Engineer: The target is a bacterial DNA polymerase beta domain protein region.

Target sequence: MNLPELTPAQKRLVEELCRRHFVRRLALFGSFARGEGREGSDVDLLVSFLEDREPGLLGLMALQEDLGEAFGRTVDLHTPEDLSRFFRDRVVREAVDLLGLVLR

Starting binder sequence: DKGKKKVEIEIEVPKDSAKNIQEQLRDYLKEYFGGVKPEIEIMKKKDDDKYRILRIVLYPPDKKQLKKVQRFKKKLQKLALKMLRRQLRKKNQ

Predicted starting complex, target first:
């Protein structure tokens, strides 16, 4: 299954969270990006931040929890550095940008 | 007994970050787990003075909060390991 569409209110919440946390890119990958998600699946999101704005441990945890609330599903955030070297380039290339975010 | 549960979490953090992370954890738990007052202790790591162990003890008031805290525990432990690995990579660059 594909990830269900977010409501306009949920999209606004995601956009606000990304602005607040200095997110440069937020993208879907994994099972939901391939249309293979299941009702109990986590939402795998690739995240990157503006230069020198990378959050610490608790900031990343807070963003992950807040995004989970917005998606109505458990979100598992990954940075490119968190990904296996064997799959990193493919995942970064294939990830689907969410909500048309254009952050500099 | 009602089955109230104590949840203990231990994470390893760099010595220089331990106090800041302790303070941030208190703020985070106040905001996202309202009504749960954590006990957060910084402990020395016996064989390594470069790191500290943060021991977090939570007392969730009901089953809904217990599940939430247990999920938080798993995610915090995973993220703490990721952050330590990232810091080690930056030192080696």
């Amino acid at each position: 299954m594909n990830l269900p569409e977010l409501t306009p209110a949920q999209k606004r919440l995601v956009e606000e969270l990304c602005r607040r946390h200095f997110v440069r890119r937020l993208a879907l990958f994994g099972s939901f990006a391939r249309g293979e998600g299941r009702e109990g699946s986590d939402v795998d999101l690739l995240v990157s931040f503006l230069e020198d704005r990378e959050p610490g441990l608790l900031g990343l945890m807070a963003l992950q929890e807040d995004l989970g609330e917005a998606f109505g599903r458990t979100v598992d955030l990954h940075t490119p550095e968190d990904l296996s070297r064997f799959f990193r380039d493919r995942v970064v290339r294939e990830a689907v940008d969410l909500l048309g975010l254009v952050l500099r | 007994d009602k089955g109230k549960k104590k949840v203990e979490i231990e994470i390893e953090v760099p010595k220089d970050s331990a106090k800041n992370i302790q303070e941030q954890l208190r703020d985070y738990l106040k905001e996202y787990f309202g009504g749960v007052k954590p006990e957060i202790e910084i402990m020395k790591k016996k064989d390594d003075d470069k790191y500290r162990i943060l021991r977090i003890v939570l007392y969730p008031p009901d089953k809904k909060q217990l599940k939430k805290v247990q999920r938080f525990k798993k995610k915090l432990q995973k993220l703490a390991l990721k952050m330590l690995r990232r810091q080690l990579r930056k030192k080696n660059q």

Analyst: All structures and binding outcomes here come from computation, not measurement.

Engineer: Does binding rise after Ile11Val, in the binder's first strand?

Analyst: No, predicted binding stays flat. The swap trims one carbon from a branched side chain, and the binder has no reliable placement on the target with either residue. The starting design remains the template, the design on which each new swap is made.

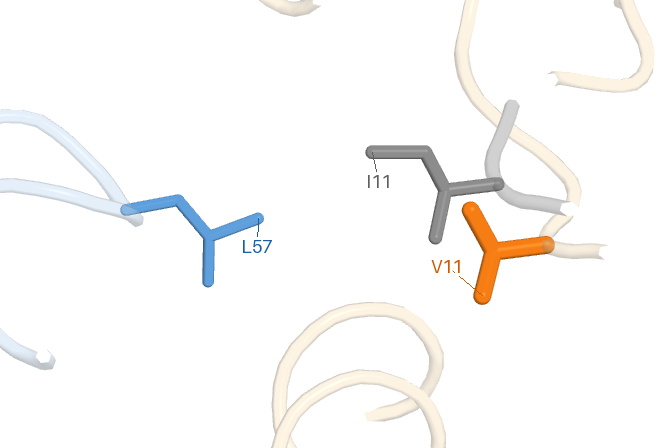
Ile11Val is shown with the old side chain in gray, the new one in orange and target Leu57 in blue. In every panel, a dashed line is a polar contact in that particular model; the text goes by what most predictions agree on, which may be fewer bonds.

Engineer: With Leu76Lys, in the binder's second helix, does the variant hold onto the target as well as before?

Analyst: Yes, about as well in the prediction, though that says little. A positive charge replaces a hydrophobic side chain, but neither version docks convincingly, so there are no contacts to compare. Leu76 stays.

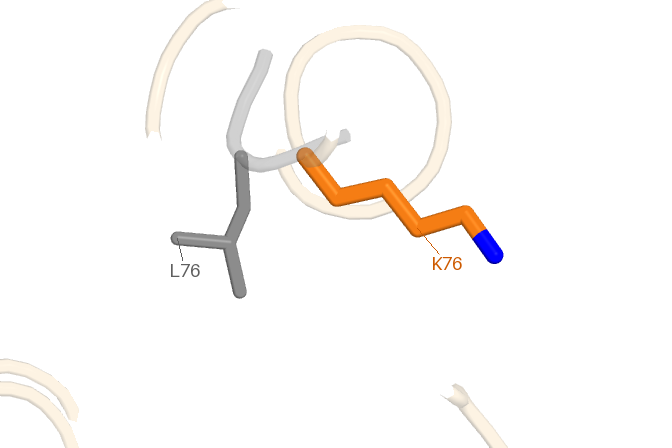
Leu76Lys is shown with the old binder laid onto the new pose and no target residue near enough to draw.

Engineer: Does Arg89Met, near the end of that helix, help or hurt?

Analyst: It hurts predicted binding. Methionine removes a positive charge, but the binder's position is uncertain before and after, so contacts cannot explain the drop. The template keeps Arg89.

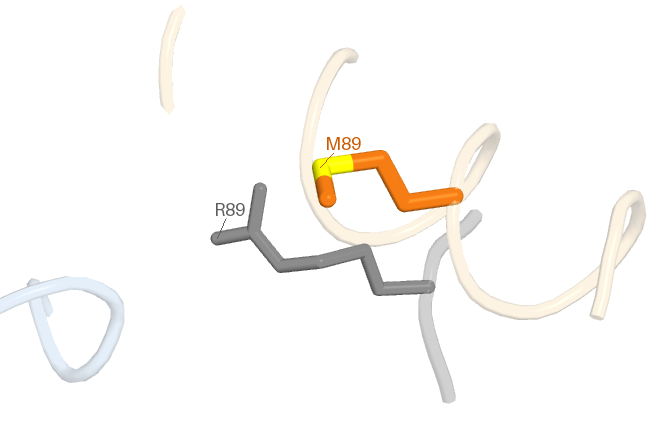
Arg89Met appears with the old binder superimposed on the new pose and no target residue within drawing range.

Engineer: Hypothetically, would Gln24Val, in the binder's first helix, make binding worse or better?

Analyst: Worse, as modelled. There is still no dependable interface to inspect. Valine suits a helix less well than glutamine does, which might account for the loss. Gln24 stays.

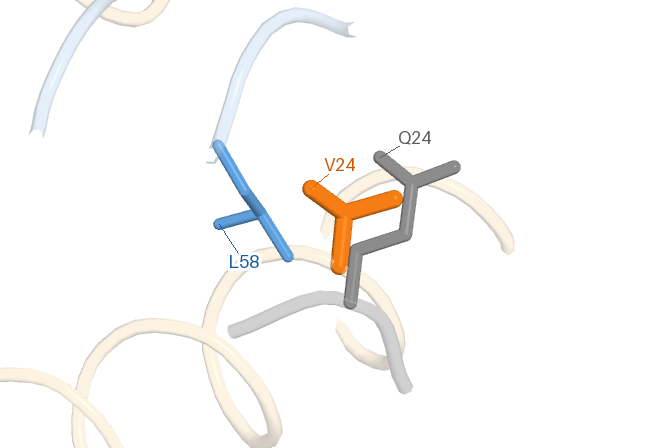
Gln24Val is shown beside target Leu58, with the old binder laid onto the new pose.

Engineer: Any binding penalty from Met83Phe, in the binder's second helix?

Analyst: None; it's a predicted bonus. The binder now takes up a well-defined position, with its Phe83 resting against Leu57 on a target helix. A rigid aromatic ring probably offers that leucine a broader hydrophobic face than flexible methionine does. This variant becomes the template.

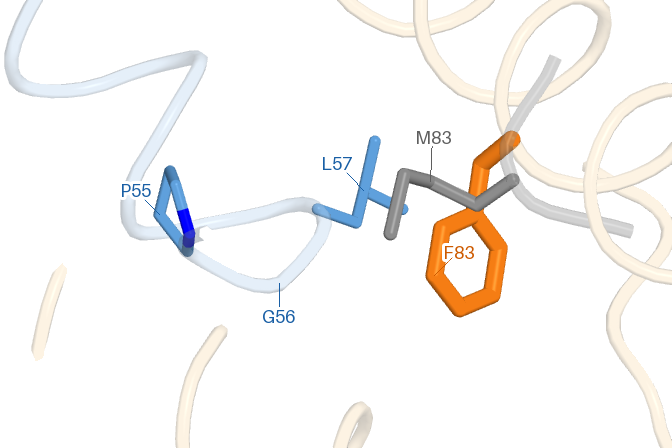
Met83Phe is shown with target Pro55, Gly56 and Leu57.

Engineer: Does binding rise after Lys82Val, one position earlier in the binder?

Analyst: No, computed binding stays level. Binder Lys82 hydrogen-bonds to the target's Leu77 backbone and His78, and lies against its Asp82. Valine keeps only the Asp82 contact.

Other contacts shift too. Binder Lys75 and Arg86 lose their salt bridges to target Glu65 and Asp82, respectively, and binder Tyr28 leaves target Ala62. In exchange, binder Arg85 and Arg86 hydrogen-bond to the target backbone at Asp82 and Pro55, respectively, and binder Arg89 meets target Glu81. The gains may offset the losses. The template keeps Lys82.

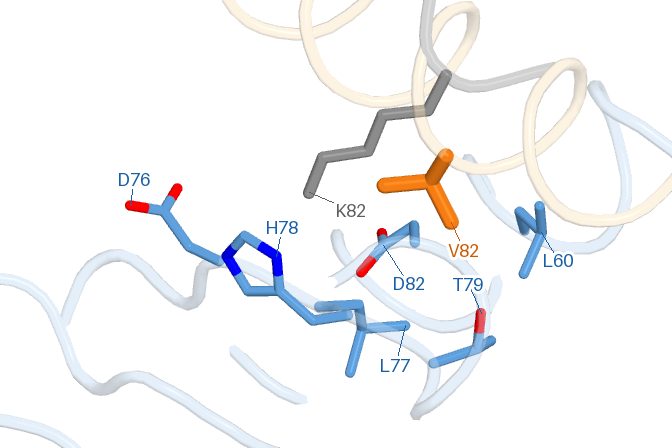
Lys82Val is shown among target Leu60, Asp76, Leu77, His78, Thr79 and Asp82.

Engineer: With Tyr28Phe, in its first helix, does the binder still hold on as well?

Analyst: Yes, it is expected to hold about as well. Either ring sits against target Leu58, Met61 and Ala62, which suggests that the tyrosine hydroxyl adds little on this nonpolar patch. Binder Leu76 loses touch with target Met61 at no evident cost. Tyr28 stays.

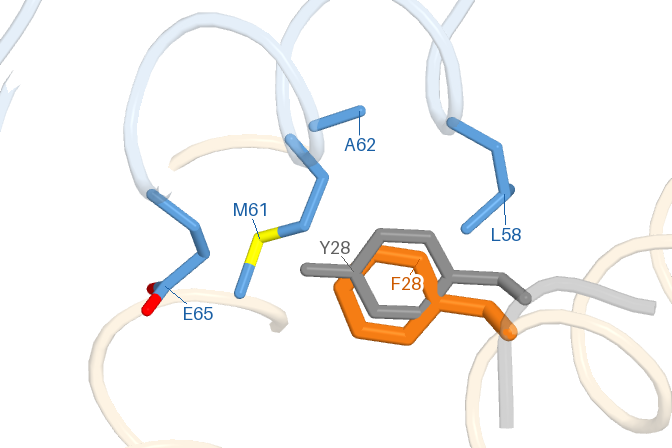
Tyr28Phe is shown with target Leu58, Met61, Ala62 and Glu65.

Engineer: Does Leu76Phe, in the binder's second helix, help or hurt?

Analyst: It helps, according to the prediction. The leucine touches target Leu57 and Met61, whereas the phenylalanine touches only Leu57, and binder Leu79 now reaches that same target residue. Since the ring gains no partner of its own, the benefit may come from how the helix settles around target Leu57. Phe76 joins Phe83 in the template.

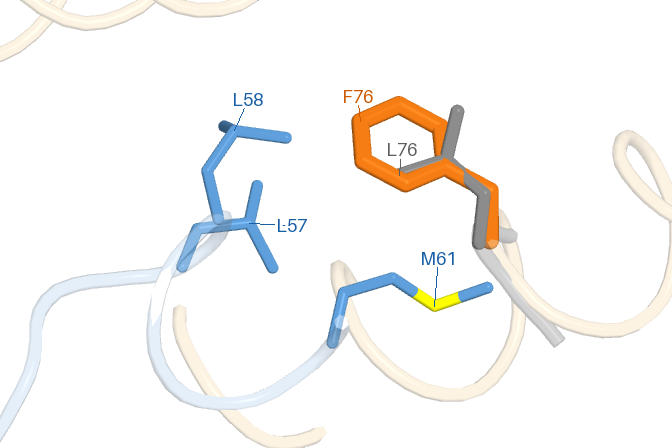
Leu76Phe is shown with target Leu57, Leu58 and Met61.

Engineer: Would Phe72Leu, a turn earlier on that helix, make the binder worse or better?

Analyst: Far worse in predicted binding. Binder Phe72 presses against target Met61, and with leucine there the whole binder loses its defined placement. Aromatic rings pair well with methionine's polarizable sulfur, and the smaller leucine may fail to fill the same space. Phe72 stays.

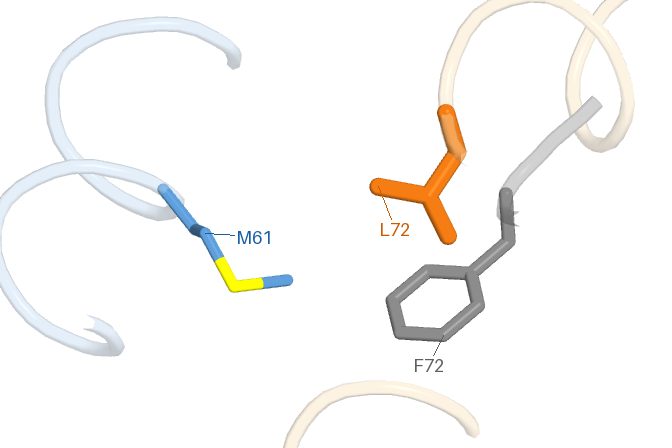
Phe72Leu is shown next to target Met61.

Engineer: Any binding penalty from Leu25Ala, in the binder's first helix?

Analyst: None; modelled binding improves. The leucine only grazes target Leu58, while alanine nestles against it. A smaller residue making better contact suggests that the extra bulk keeps the helices from fitting closely. Ala25 goes into the template.

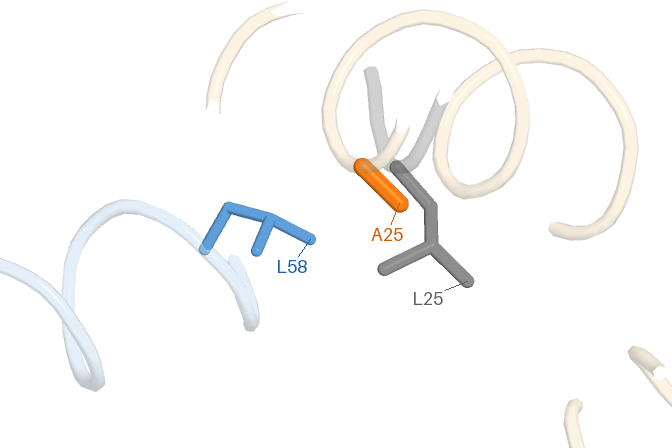
Leu25Ala is shown next to target Leu58.

Engineer: Does binding rise after Tyr32Phe in the binder's first helix together with Lys82Arg in its second?

Analyst: Yes, it is predicted to rise. Binder Tyr32 has no consistent partner on the target, while Phe32 leans on target Glu65, presumably along the carbon part of that side chain.

Binder Arg82 keeps what lysine has in this template: a salt bridge to target Asp76, hydrogen bonds to the target's Leu77 backbone and His78, and contact with its Asp82. It also lies against target His78, an arrangement that suits arginine's flat, charged end. Either swap or both could supply the gain, and both enter the template.

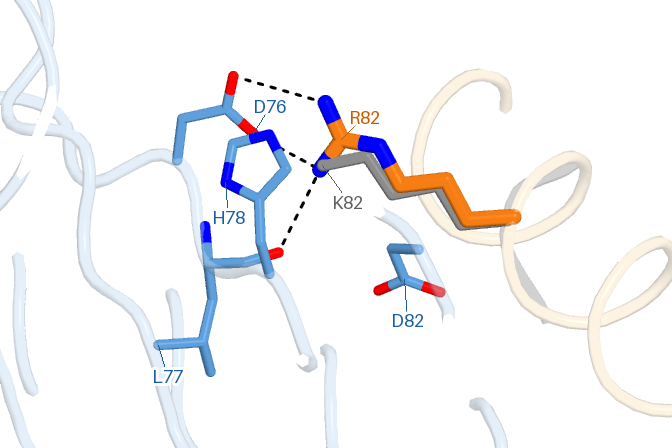
Lys82Arg is shown with target Asp76, Leu77, His78 and Asp82.

Engineer: With Phe32Asn and Arg82Gln at those same binder positions, does the variant hold on as well as before?

Analyst: No, its predicted hold is weaker. Asn32 loses the contact with target Glu65. Neutral Gln82 still touches target Asp82, but gives up the target's Asp76, Leu77 and His78. A new contact between binder Lys75 and target Met61 apparently does not compensate. The lost ring and the lost charge are both plausible causes, and this pairing cannot separate them. Phe32 and Arg82 stay.

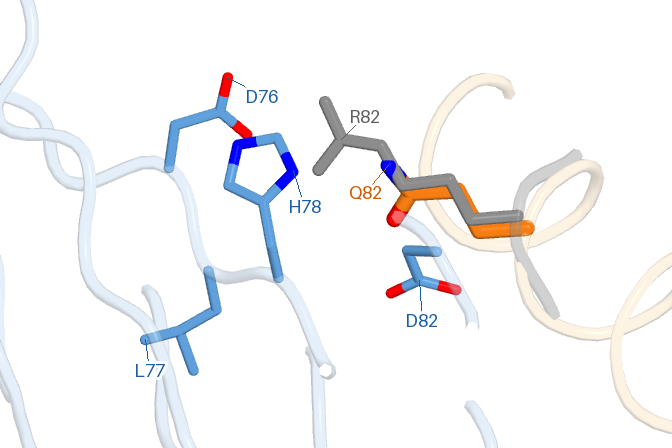
Arg82Gln is shown with target Asp76, Leu77, His78 and Asp82.

Engineer: Does Lys45Tyr, in a binder loop, help or hurt?

Analyst: It hurts predicted binding badly, and the binder can no longer be placed with confidence. Lys45 makes no lasting contact with the target, so the interface does not explain this. An effect on the binder's own fold is possible, but that is a guess. Lys45 stays.

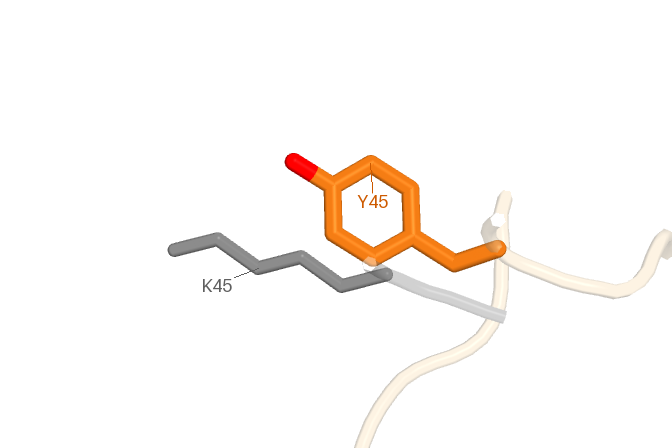
Lys45Tyr is shown with no target residue close enough to draw.

Engineer: Hypothetically, would Leu79Pro, in the middle of the binder's second helix, make binding worse or better?

Analyst: Much worse, as computed. Leu79 fits against target Leu57, Leu60 and Met61, and the proline variant has no reliable docking position. Proline removes much of that hydrophobic reach and lacks the backbone hydrogen-bond donor a helix needs, so it probably damages both the contact and its support. The template keeps Leu79.

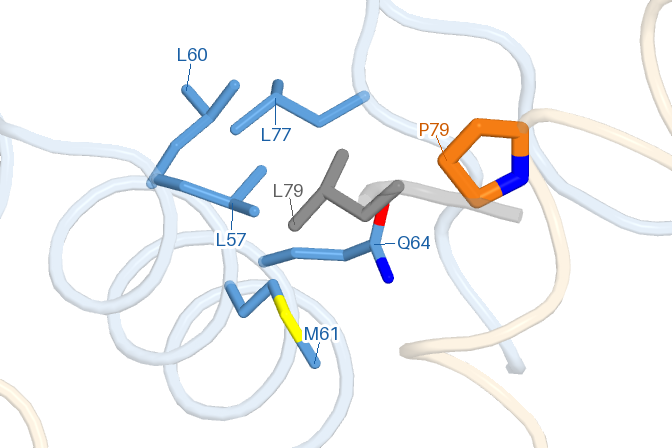
Leu79Pro is shown among target Leu57, Leu60, Met61, Gln64 and Leu77.

Engineer: Any binding penalty from Phe76Leu, which restores the starting residue in the binder's second helix?

Analyst: None predicted, and no bonus either. In this template, Phe76 touches target Leu57, Leu58 and Met61. Leucine keeps only Leu57, but binder Ile21 now reaches target Leu57 and binder Lys75 reaches target Met61. Those neighbours may cover for the smaller residue, so the ring's earlier advantage seems to depend on its surroundings. Phe76 stays.

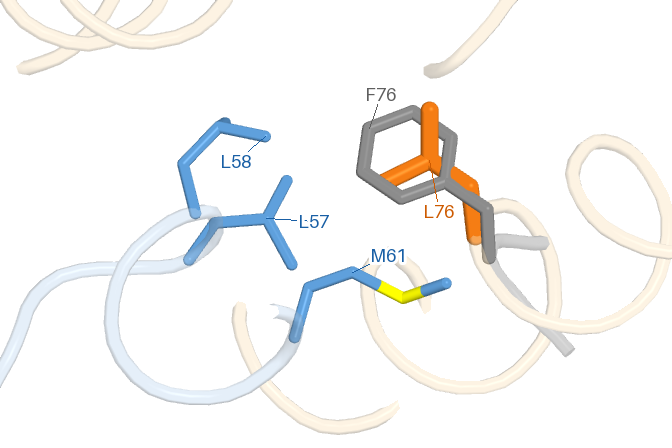
Phe76Leu is shown with target Leu57, Leu58 and Met61.

Engineer: Does binding rise after Arg82Phe, on the same binder helix?

Analyst: No, predicted binding falls sharply, and the binder loses its clear position. Phenylalanine cannot replace arginine's salt bridge to target Asp76 or its hydrogen bonds to target Leu77 and His78. Lost polar contacts may not be the whole cause, since valine is tolerated here in an earlier template. A bulky nonpolar ring probably also fits poorly between these polar groups. Arg82 stays.

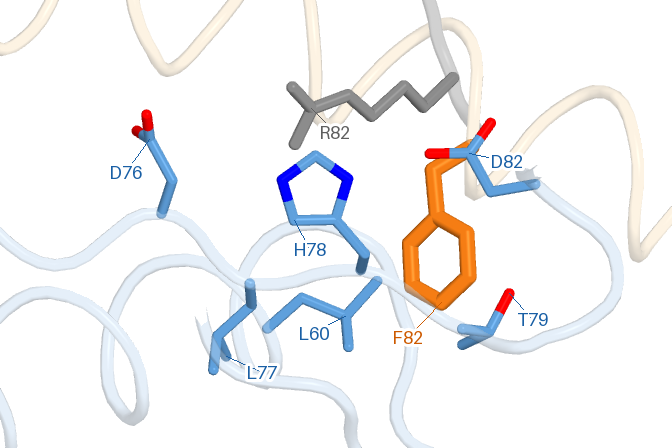
Arg82Phe is shown among target Leu60, Asp76, Leu77, His78, Thr79 and Asp82.

Engineer: Which design comes out best overall?

Analyst: The template carrying Leu25Ala, Tyr32Phe, Leu76Phe, Lys82Arg and Met83Phe. Its predicted binding is far better than the starting design's, and its interface is modelled with confidence.

Final binder sequence: DKGKKKVEIEIEVPKDSAKNIQEQARDYLKEFFGGVKPEIEIMKKKDDDKYRILRIVLYPPDKKQLKKVQRFKKKFQKLALRFLRRQLRKKNQ

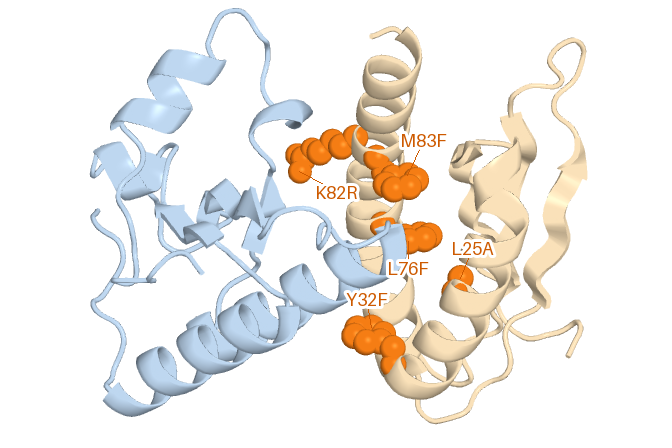
The whole final complex is shown with the target in pale blue, the binder in pale orange and the side chains that differ from the start as orange spheres.

Engineer: What does this target want from a binder?

Analyst: The predictions favor two helices covering the target's hydrophobic patch at Leu57, Leu58, Leu60, Met61 and Ala62. The binder's second helix supplies Phe72, Phe76, Leu79, Ala80 and Phe83. Rings are favored at 72 and 83, while 76 accepts leucine in the final setting. The first helix brings Gln24, a small residue at 25 and either tyrosine or phenylalanine at 28 against target Leu58. Binder Phe32 adds contact with target Glu65, though its separate value is unknown.

Around that patch, the predictions favor long, positive side chains facing the target's acidic residues. Binder Lys75 pairs with target Glu65, binder Lys78 and Arg82 with target Asp76, binder Arg86 with target Glu54 and Asp82, and binder Lys90 with target Glu54. Of these binder positions, only 82 is probed by swaps. Binder Arg89 hydrogen-bonds to the backbone of target Glu81, although it sits near the like charge of target Arg88.

On the binder, the predictions argue against proline at 79, shrinking Phe72 to leucine, keeping leucine's bulk at 25, putting phenylalanine at 82, or combining Asn32 with Gln82. They also favor leaving loop residue Lys45 in place, even though it has no steady partner on the target.